The target is the RT0821/Lpp0805 family surface protein from Aeromonas: MMRTLIPLLALWLAACANQNQPPLYQEMNEADVRLANQTLQQALQERSKGETLTWSNVENRHFGSITPLRTFRQQSGLYCRDYREDLYIGTRHQTWQDTACRHHSGRWLPLRG

The starting antibody Fv, with each chain numbered sequentially: VH: EVQLVESGGGLVQPGGSLRLSCAASGFTLSNYDMNWVRQAPGKGLEWVSYINTVSGNAYYADSVKGRFTISRDNAKNSLYLQMNSLRAEDTAVYYCARDGPLVPFGPHFFALDYWGQGTLVTVSS VL: DIVMTQSPLSLPVTPGEPASISCRSSQSLLLFNRYTFLDWYLQKPGQSPQLLIYLASNRASGVPDRFSGSGSGTDFTLKISRVEAEDVGVYYCMQSLKLPTFGQGTRLEIK

Co-folded model of the target and the binder:
Amino acid sequence: MMRTLIPLLALWLAACANQNQPPLYQEMNEADVRLANQTLQQALQERSKGETLTWSNVENRHFGSITPLRTFRQQSGLYCRDYREDLYIGTRHQTWQDTACRHHSGRWLPLRG
Amino acid sequence: EVQLVESGGGLVQPGGSLRLSCAASGFTLSNYDMNWVRQAPGKGLEWVSYINTVSGNAYYADSVKGRFTISRDNAKNSLYLQMNSLRAEDTAVYYCARDGPLVPFGPHFFALDYWGQGTLVTVSS
Amino acid sequence: DIVMTQSPLSLPVTPGEPASISCRSSQSLLLFNRYTFLDWYLQKPGQSPQLLIYLASNRASGVPDRFSGSGSGTDFTLKISRVEAEDVGVYYCMQSLKLPTFGQGTRLEIK
């Protein structure tokens, strides 16, 4: 969304001069995205710091994981958690960290996406 | 193909009770937050309730809180709305609606991407 | 509750001409300096509502590119670049920053 609507060359500009590979998440299909999001929601709701939850798409053999890290409150009073995400597609692997905060609906919303 | 089919509407007297059902097909209901939205005849849309798929927590509009209960049965792939202490102002077509779409590593939001056909509830003496 | 106010409430248009519908929220719908919780729906005569736009500006799957959403904060606009006969119906904006609330609807009609 933001990468097409905001001329956010920020991600592409930071990588534009020397970009070698696109982010692996761009190769996820709809089922991968659903599994990853479901796993994110469950991990942040139910898992302790360091307790990894994995997902696997048996149709294409893509898989990944969410590992919750610290939990904290924003100044607004909302609960937030840092987490590590791992994604595996074929022989390639990417890892990154993000923060998600809990919307009043009970959903955890990543701050960076 | 994603489908949502509501049933259980009908005529009921004020103070009565009614249970609405929403049968889902083409997707696993337990993977999505599910909603009820209503529309009084000739009027606009009013959100009624939703249930969070992970926690099972339910949320309600002030107008129905304490009288309506949303629930689901994952084995039957179905969503329910138990309506008690019905009032004339509850007369409406009731829709169930699925929460989506998803984007990769992006927010999962209240974008109601699939709706049922609706079922009419009439509360009248 | 967040109040959503649409204008106009009735919008007669000539086919082939552009149309614009406004939606205003009683408070900003922006969260975390990233998410704008504003969606647009169309309810055609005799049909259930259908999603057109989510997160202010993203078209739902299958929605023609003549539909576009814009706006930020509290003021939002749905535009139809060339109205077609099948676009007739009632358009609703909805916020989901808090428990969802809809605008009162804009009835688009062919002149």

All structures and effects on binding described here came from computational prediction, not measurement.

## Step 1: VH P104Y/VL Y54W

Tighter binding was computed for VH P104Y/VL Y54W, which became the incumbent. In CDR-H3, VH Pro104 had only grazed the target's Val33. Tyrosine packed against target Tyr25, Met28 and Trp96 and hydrogen-bonded to Glu85, suiting a hydrophobic patch with a polar edge. Framework position VL 54 made no lasting contact either way, so the tyrosine probably contributed more.

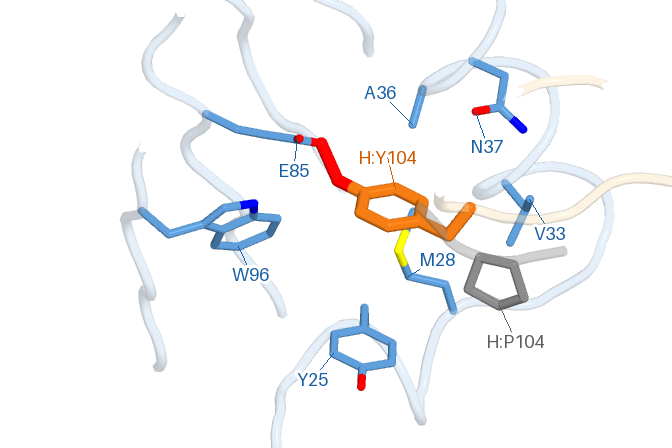
VH P104Y, with the old side chain in gray, the new in orange, and target residues including Tyr25, Met28, Glu85 and Trp96 in blue. Throughout, dashed lines are the polar contacts of just the one model drawn; some don't hold up in repeat predictions, and the text doesn't count them.

## Step 2: VH V103Y/F105V

VH V103Y/F105V was predicted to be neutral and was not kept. VH Tyr103 packed on the target's Val33, which valine had only brushed, while VH 105 exchanged target Pro110 for Tyr25. Neighboring CDR-H3 residues gained and lost contacts, perhaps canceling out.

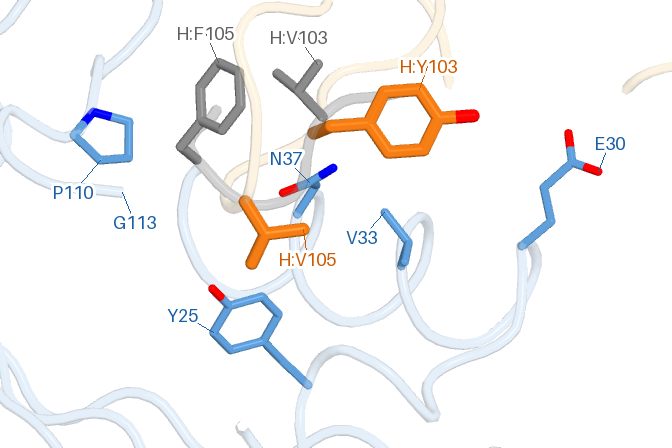
VH V103Y/F105V near target Tyr25, Val33, Asn37 and Pro110.

## Step 3: VL L31F/F32V

With VL L31F/F32V in place, the binder was predicted to outbind the incumbent, and replaced it. The mutations moved an aromatic ring along CDR-L1. VL Leu31 had hardly reached the target's His103, whereas phenylalanine packed against target Leu78, Cys101, His103 and Leu109. VL Val32 retained Cys101 and Leu111. The ring apparently covered this largely hydrophobic strand surface better from its new position.

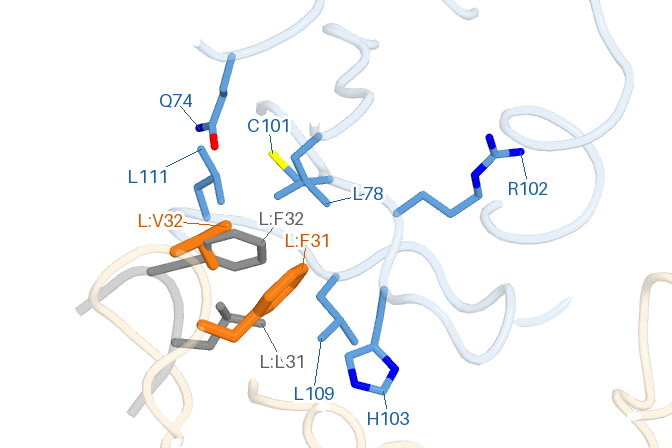
VL L31F/F32V near target Leu78, Cys101, His103, Leu109 and Leu111.

## Step 4: VH F105K/VL K98E

Essentially unaltered binding was computed for VH F105K/VL K98E, so the incumbent stayed. VH Lys105 gave up the target's Trp96 but still packed on Tyr25 and Gly113, adding a hydrogen bond to the Gly113 backbone. In CDR-L3, VL 98 bonded to target His104 through its backbone, which may explain why charge reversal was tolerated.

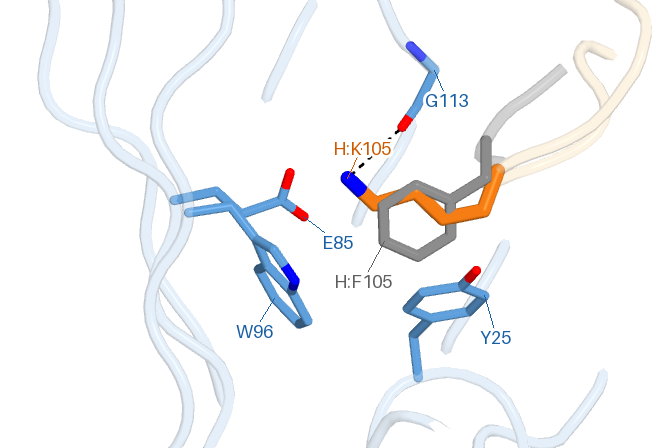
VH F105K near target Tyr25, Trp96 and Gly113.

## Step 5: VH F105W/VL L97E

VH F105W/VL L97E was predicted to be favorable and was carried forward. The larger ring at VH 105 kept the target's Tyr25 and Trp96 and exchanged Gly113 for Met28. VL Glu97 preserved leucine's backbone hydrogen bonds to target His103 and His104. Better hydrophobic packing was plausible, but the pose also shifted, leaving the credit uncertain.

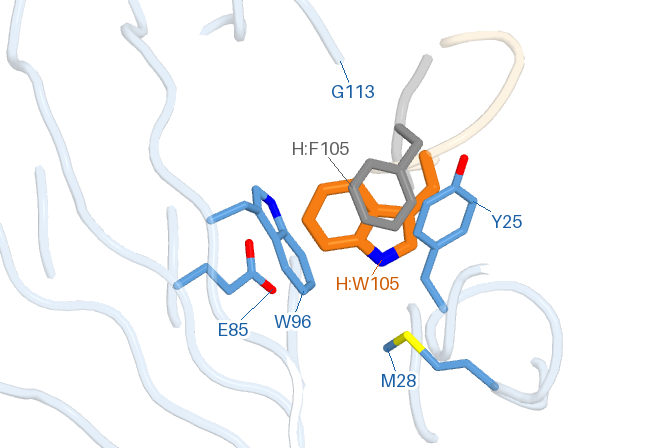
VH F105W near target Tyr25, Met28, Trp96 and Gly113.

## Step 6: VH N57R/Y104M

With VH N57R/Y104M, the modelled binder roughly matched the incumbent, which stayed. VH Arg57 in CDR-H2 brought a like charge near the target's Arg102. VH Met104 packed on target Met28 and Val33, whereas tyrosine had by then been contacting Leu40 and Glu85. The new hydrophobic contacts may have offset the lost hydrogen bond.

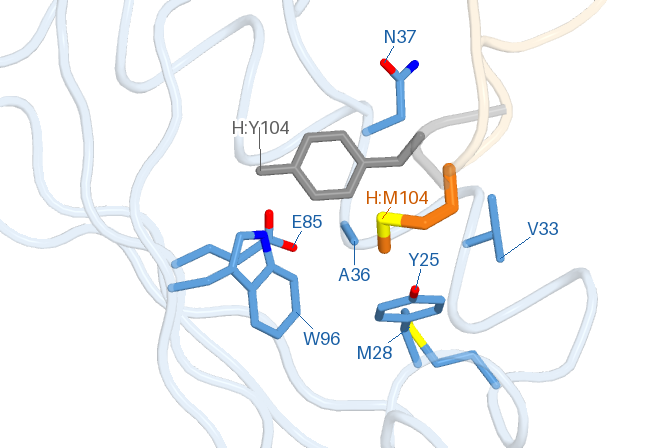
VH Y104M near target Met28, Val33 and Glu85.

## Step 7: VH F110R/VL V32W

Far weaker binding was computed for VH F110R/VL V32W, and the pair was discarded. VH 110 in CDR-H3 stopped packing on the target's Arg107 and formed a salt bridge with Glu30. VL Trp32 exchanged target Cys101 for Gln74, and VL Arg34 lost its hydrogen bond to the target's Pro110 backbone. Either the lost ring or the added bulk could have been responsible.

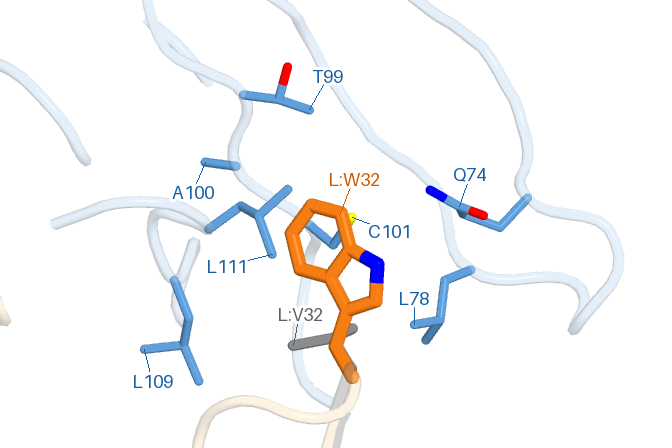
VL V32W near target Gln74, Cys101 and Leu111.

## Step 8: VL F31W/Y35L

VL F31W/Y35L was predicted to be unfavorable and was dropped. VL Trp31 kept phenylalanine's partners, but VL Leu35, also in CDR-L1, retained only the target's Leu109, losing the packing and hydrogen bond at Pro110. That loss was a likely cause, although the pose shifted too.

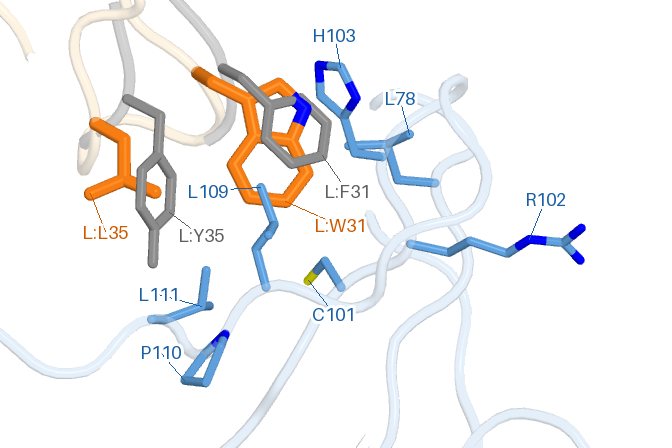
VL F31W/Y35L near target Leu78, His103, Leu109 and Pro110.

## Step 9: VH Y104I/VL F31I

With VH Y104I/VL F31I, the modelled binder fell far below the incumbent, which stayed. VH Ile104 still packed on the target's Leu40 and Glu85, without a hydrogen bond. VL Ile31 reached only target Leu78. Since methionine had been tolerated at VH 104, the missing VL ring was the stronger suspect.

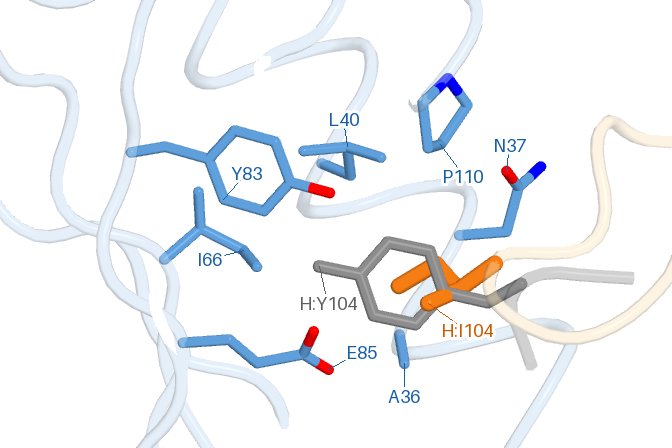
VH Y104I near target Leu40 and Glu85.

## Step 10: VH Y50D/VL F31L

Weaker binding was computed for VH Y50D/VL F31L, and neither mutation was kept. VH Tyr50 in CDR-H2 had packed on the target's Ser105 and bonded to its backbone; the shorter aspartate made no lasting contact. VL Leu31, like isoleucine, retained only target Leu78, again suggesting that an aliphatic side chain could not span this surface.

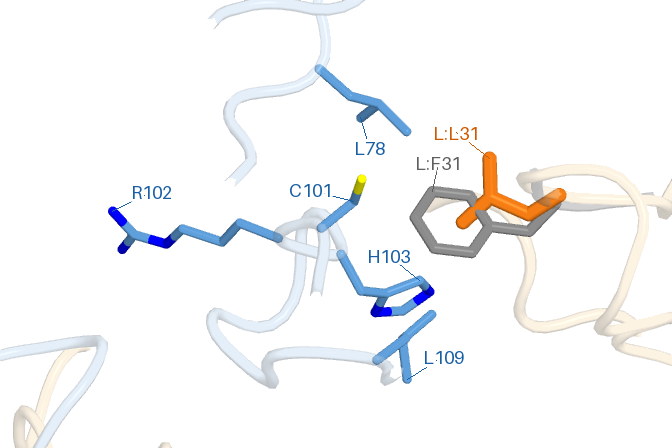
VL F31L near target Leu78, Cys101, His103 and Leu109.

## Step 11: VH L102I/Y104F

VH L102I/Y104F was predicted to be neutral, leaving the incumbent in place. VH Ile102 in CDR-H3 lost leucine's packing and backbone hydrogen bond with the target's Asn37. VH Phe104 left target Leu40 and Glu85 for Val33. The contacts did not explain why these losses cost so little.

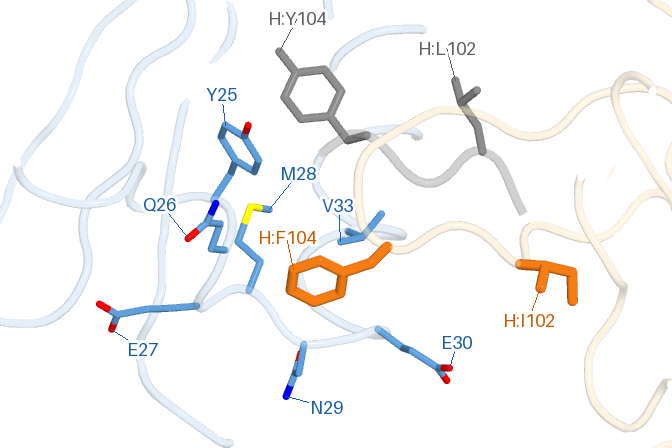
VH L102I/Y104F near target Met28, Glu30 and Val33, with the old binder overlaid on the new pose.

## Step 12: VH D99M/Y104F

With VH D99M/Y104F, the binder was predicted to underperform the incumbent and was set aside. In CDR-H3, VH Met99 packed on the target's Arg107 but could not reproduce aspartate's salt bridge. VH Phe104 packed on target Leu40, Glu85 and Trp96, without tyrosine's hydrogen bond. Its tolerance in step 11 pointed to the lost charge pair as the likelier cause.

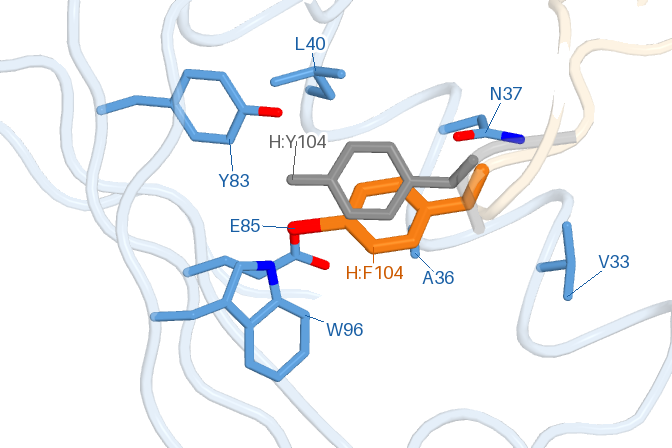
VH Y104F near target Leu40, Glu85 and Trp96.

## Step 13: VH V54T/VL K98G

Little change in binding was computed for VH V54T/VL K98G, so the incumbent remained. In CDR-H2, VH Thr54 packed on the target's helical Gln41 and Gln42, as the similarly shaped valine had. Even glycine at VL 98 kept the backbone hydrogen bond to target His104.

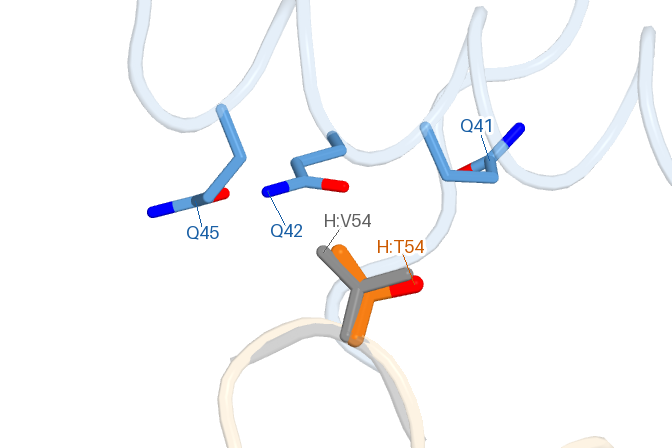
VH V54T near target Gln41, Gln42 and Gln45.

## Step 14: VH N57L/P101F

VH N57L/P101F was predicted to be favorable and became the incumbent. VH Pro101 in CDR-H3 had made no lasting contact. Phenylalanine packed against the target's Gln41, Arg107 and Leu109, and its backbone bonded to target Arg34. VH Leu57 had no persistent partner. Filling space between helix and strand probably helped, though the pose also shifted.

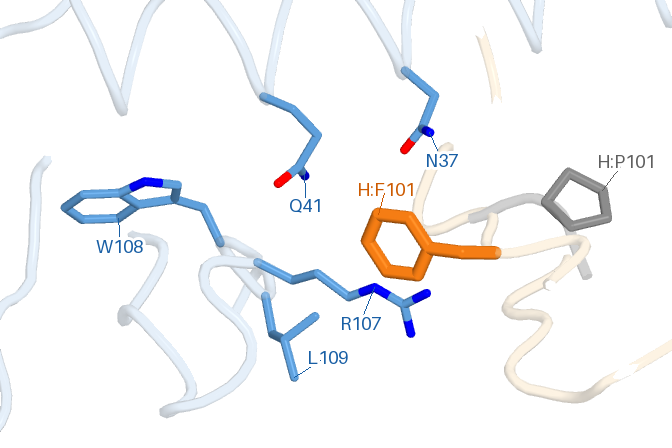
VH P101F near target Gln41, Arg107 and Leu109.

## Step 15: VH Y59A/VL Y35D

With VH Y59A/VL Y35D, the modelled binder trailed the incumbent and was not kept. VH Ala59 in CDR-H2 lost tyrosine's packing on the target's Ser105. VL Asp35 lost the hydrogen bond to target Pro110 and scarcely reached Leu109, a poor chemical partner for a carboxylate. Either missing tyrosine could have mattered.

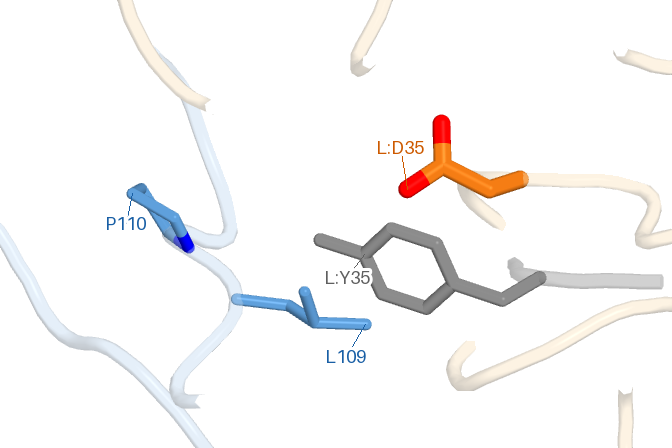
VL Y35D near target Leu109 and Pro110.

## Step 16: VH W105K/F109E

Tighter binding was computed for VH W105K/F109E, and the pair was adopted. VH Lys105 retained packing on the target's Tyr25, Trp96 and Gly113 and replaced tryptophan's hydrogen bond to Glu85 with a salt bridge. In CDR-H3, VH Phe109 had lacked a lasting contact; glutamate paired with target Arg34, despite nearby Glu30. Either salt bridge might have helped, but the lysine had formed none in the neutral step 4.

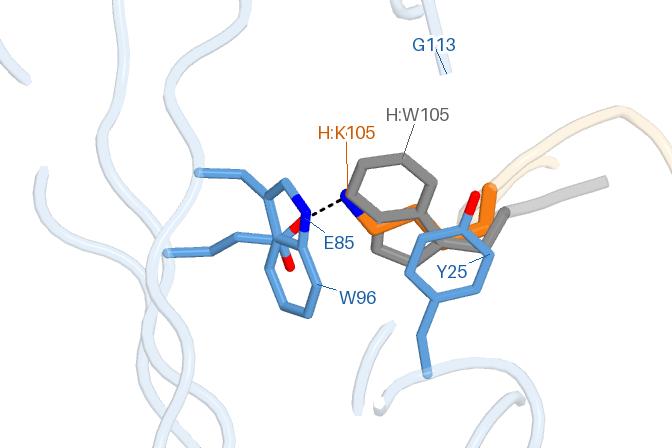
VH W105K near target Tyr25, Glu85, Trp96 and Gly113.

## The design and its target

The last incumbent was the best overall, with a confidently modelled interface and far stronger predicted binding than the start. It carried VH N57L/P101F/P104Y/F105K/F109E and VL L31F/F32V/Y54W/L97E.

Final sequence: VH: EVQLVESGGGLVQPGGSLRLSCAASGFTLSNYDMNWVRQAPGKGLEWVSYINTVSGLAYYADSVKGRFTISRDNAKNSLYLQMNSLRAEDTAVYYCARDGFLVYKGPHEFALDYWGQGTLVTVSS VL: DIVMTQSPLSLPVTPGEPASISCRSSQSLLFVNRYTFLDWYLQKPGQSPQLLIWLASNRASGVPDRFSGSGSGTDFTLKISRVEAEDVGVYYCMQSEKLPTFGQGTRLEIK

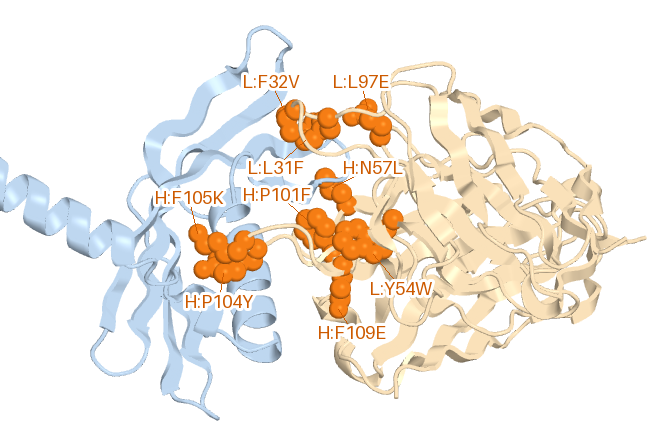
The final complex, with the target in pale blue, the binder in pale orange and side chains changed from the start as orange spheres.

Because mutations came in pairs, individual roles remained inferences. On the target's hydrophobic surface around Leu78, Cys101 and Leu109, the predictions favored phenylalanine at VL 31 beside a compact VL 32, with tyrosine at VL 35 reaching the target's Pro110 backbone. In CDR-H3, they favored a ring at VH 101 against target Gln41 and Arg107, and a sizeable, largely hydrophobic residue at VH 104, where tyrosine's hydrogen bond seemed dispensable.

The favored design also matched charges: VH Asp99 with target Arg107, VH Lys105 with target Glu85, and VH Glu109 with target Arg34. VL 97 and VL 98 held the target's His103 and His104 through backbone bonds and tolerated different side chains.

The predictions disfavored pairs that removed the ring at VL 31, the tyrosine at VL 35, VH 50 or VH 59, or the charge at VH 99, as well as tryptophan at VL 32 combined with arginine at VH 110.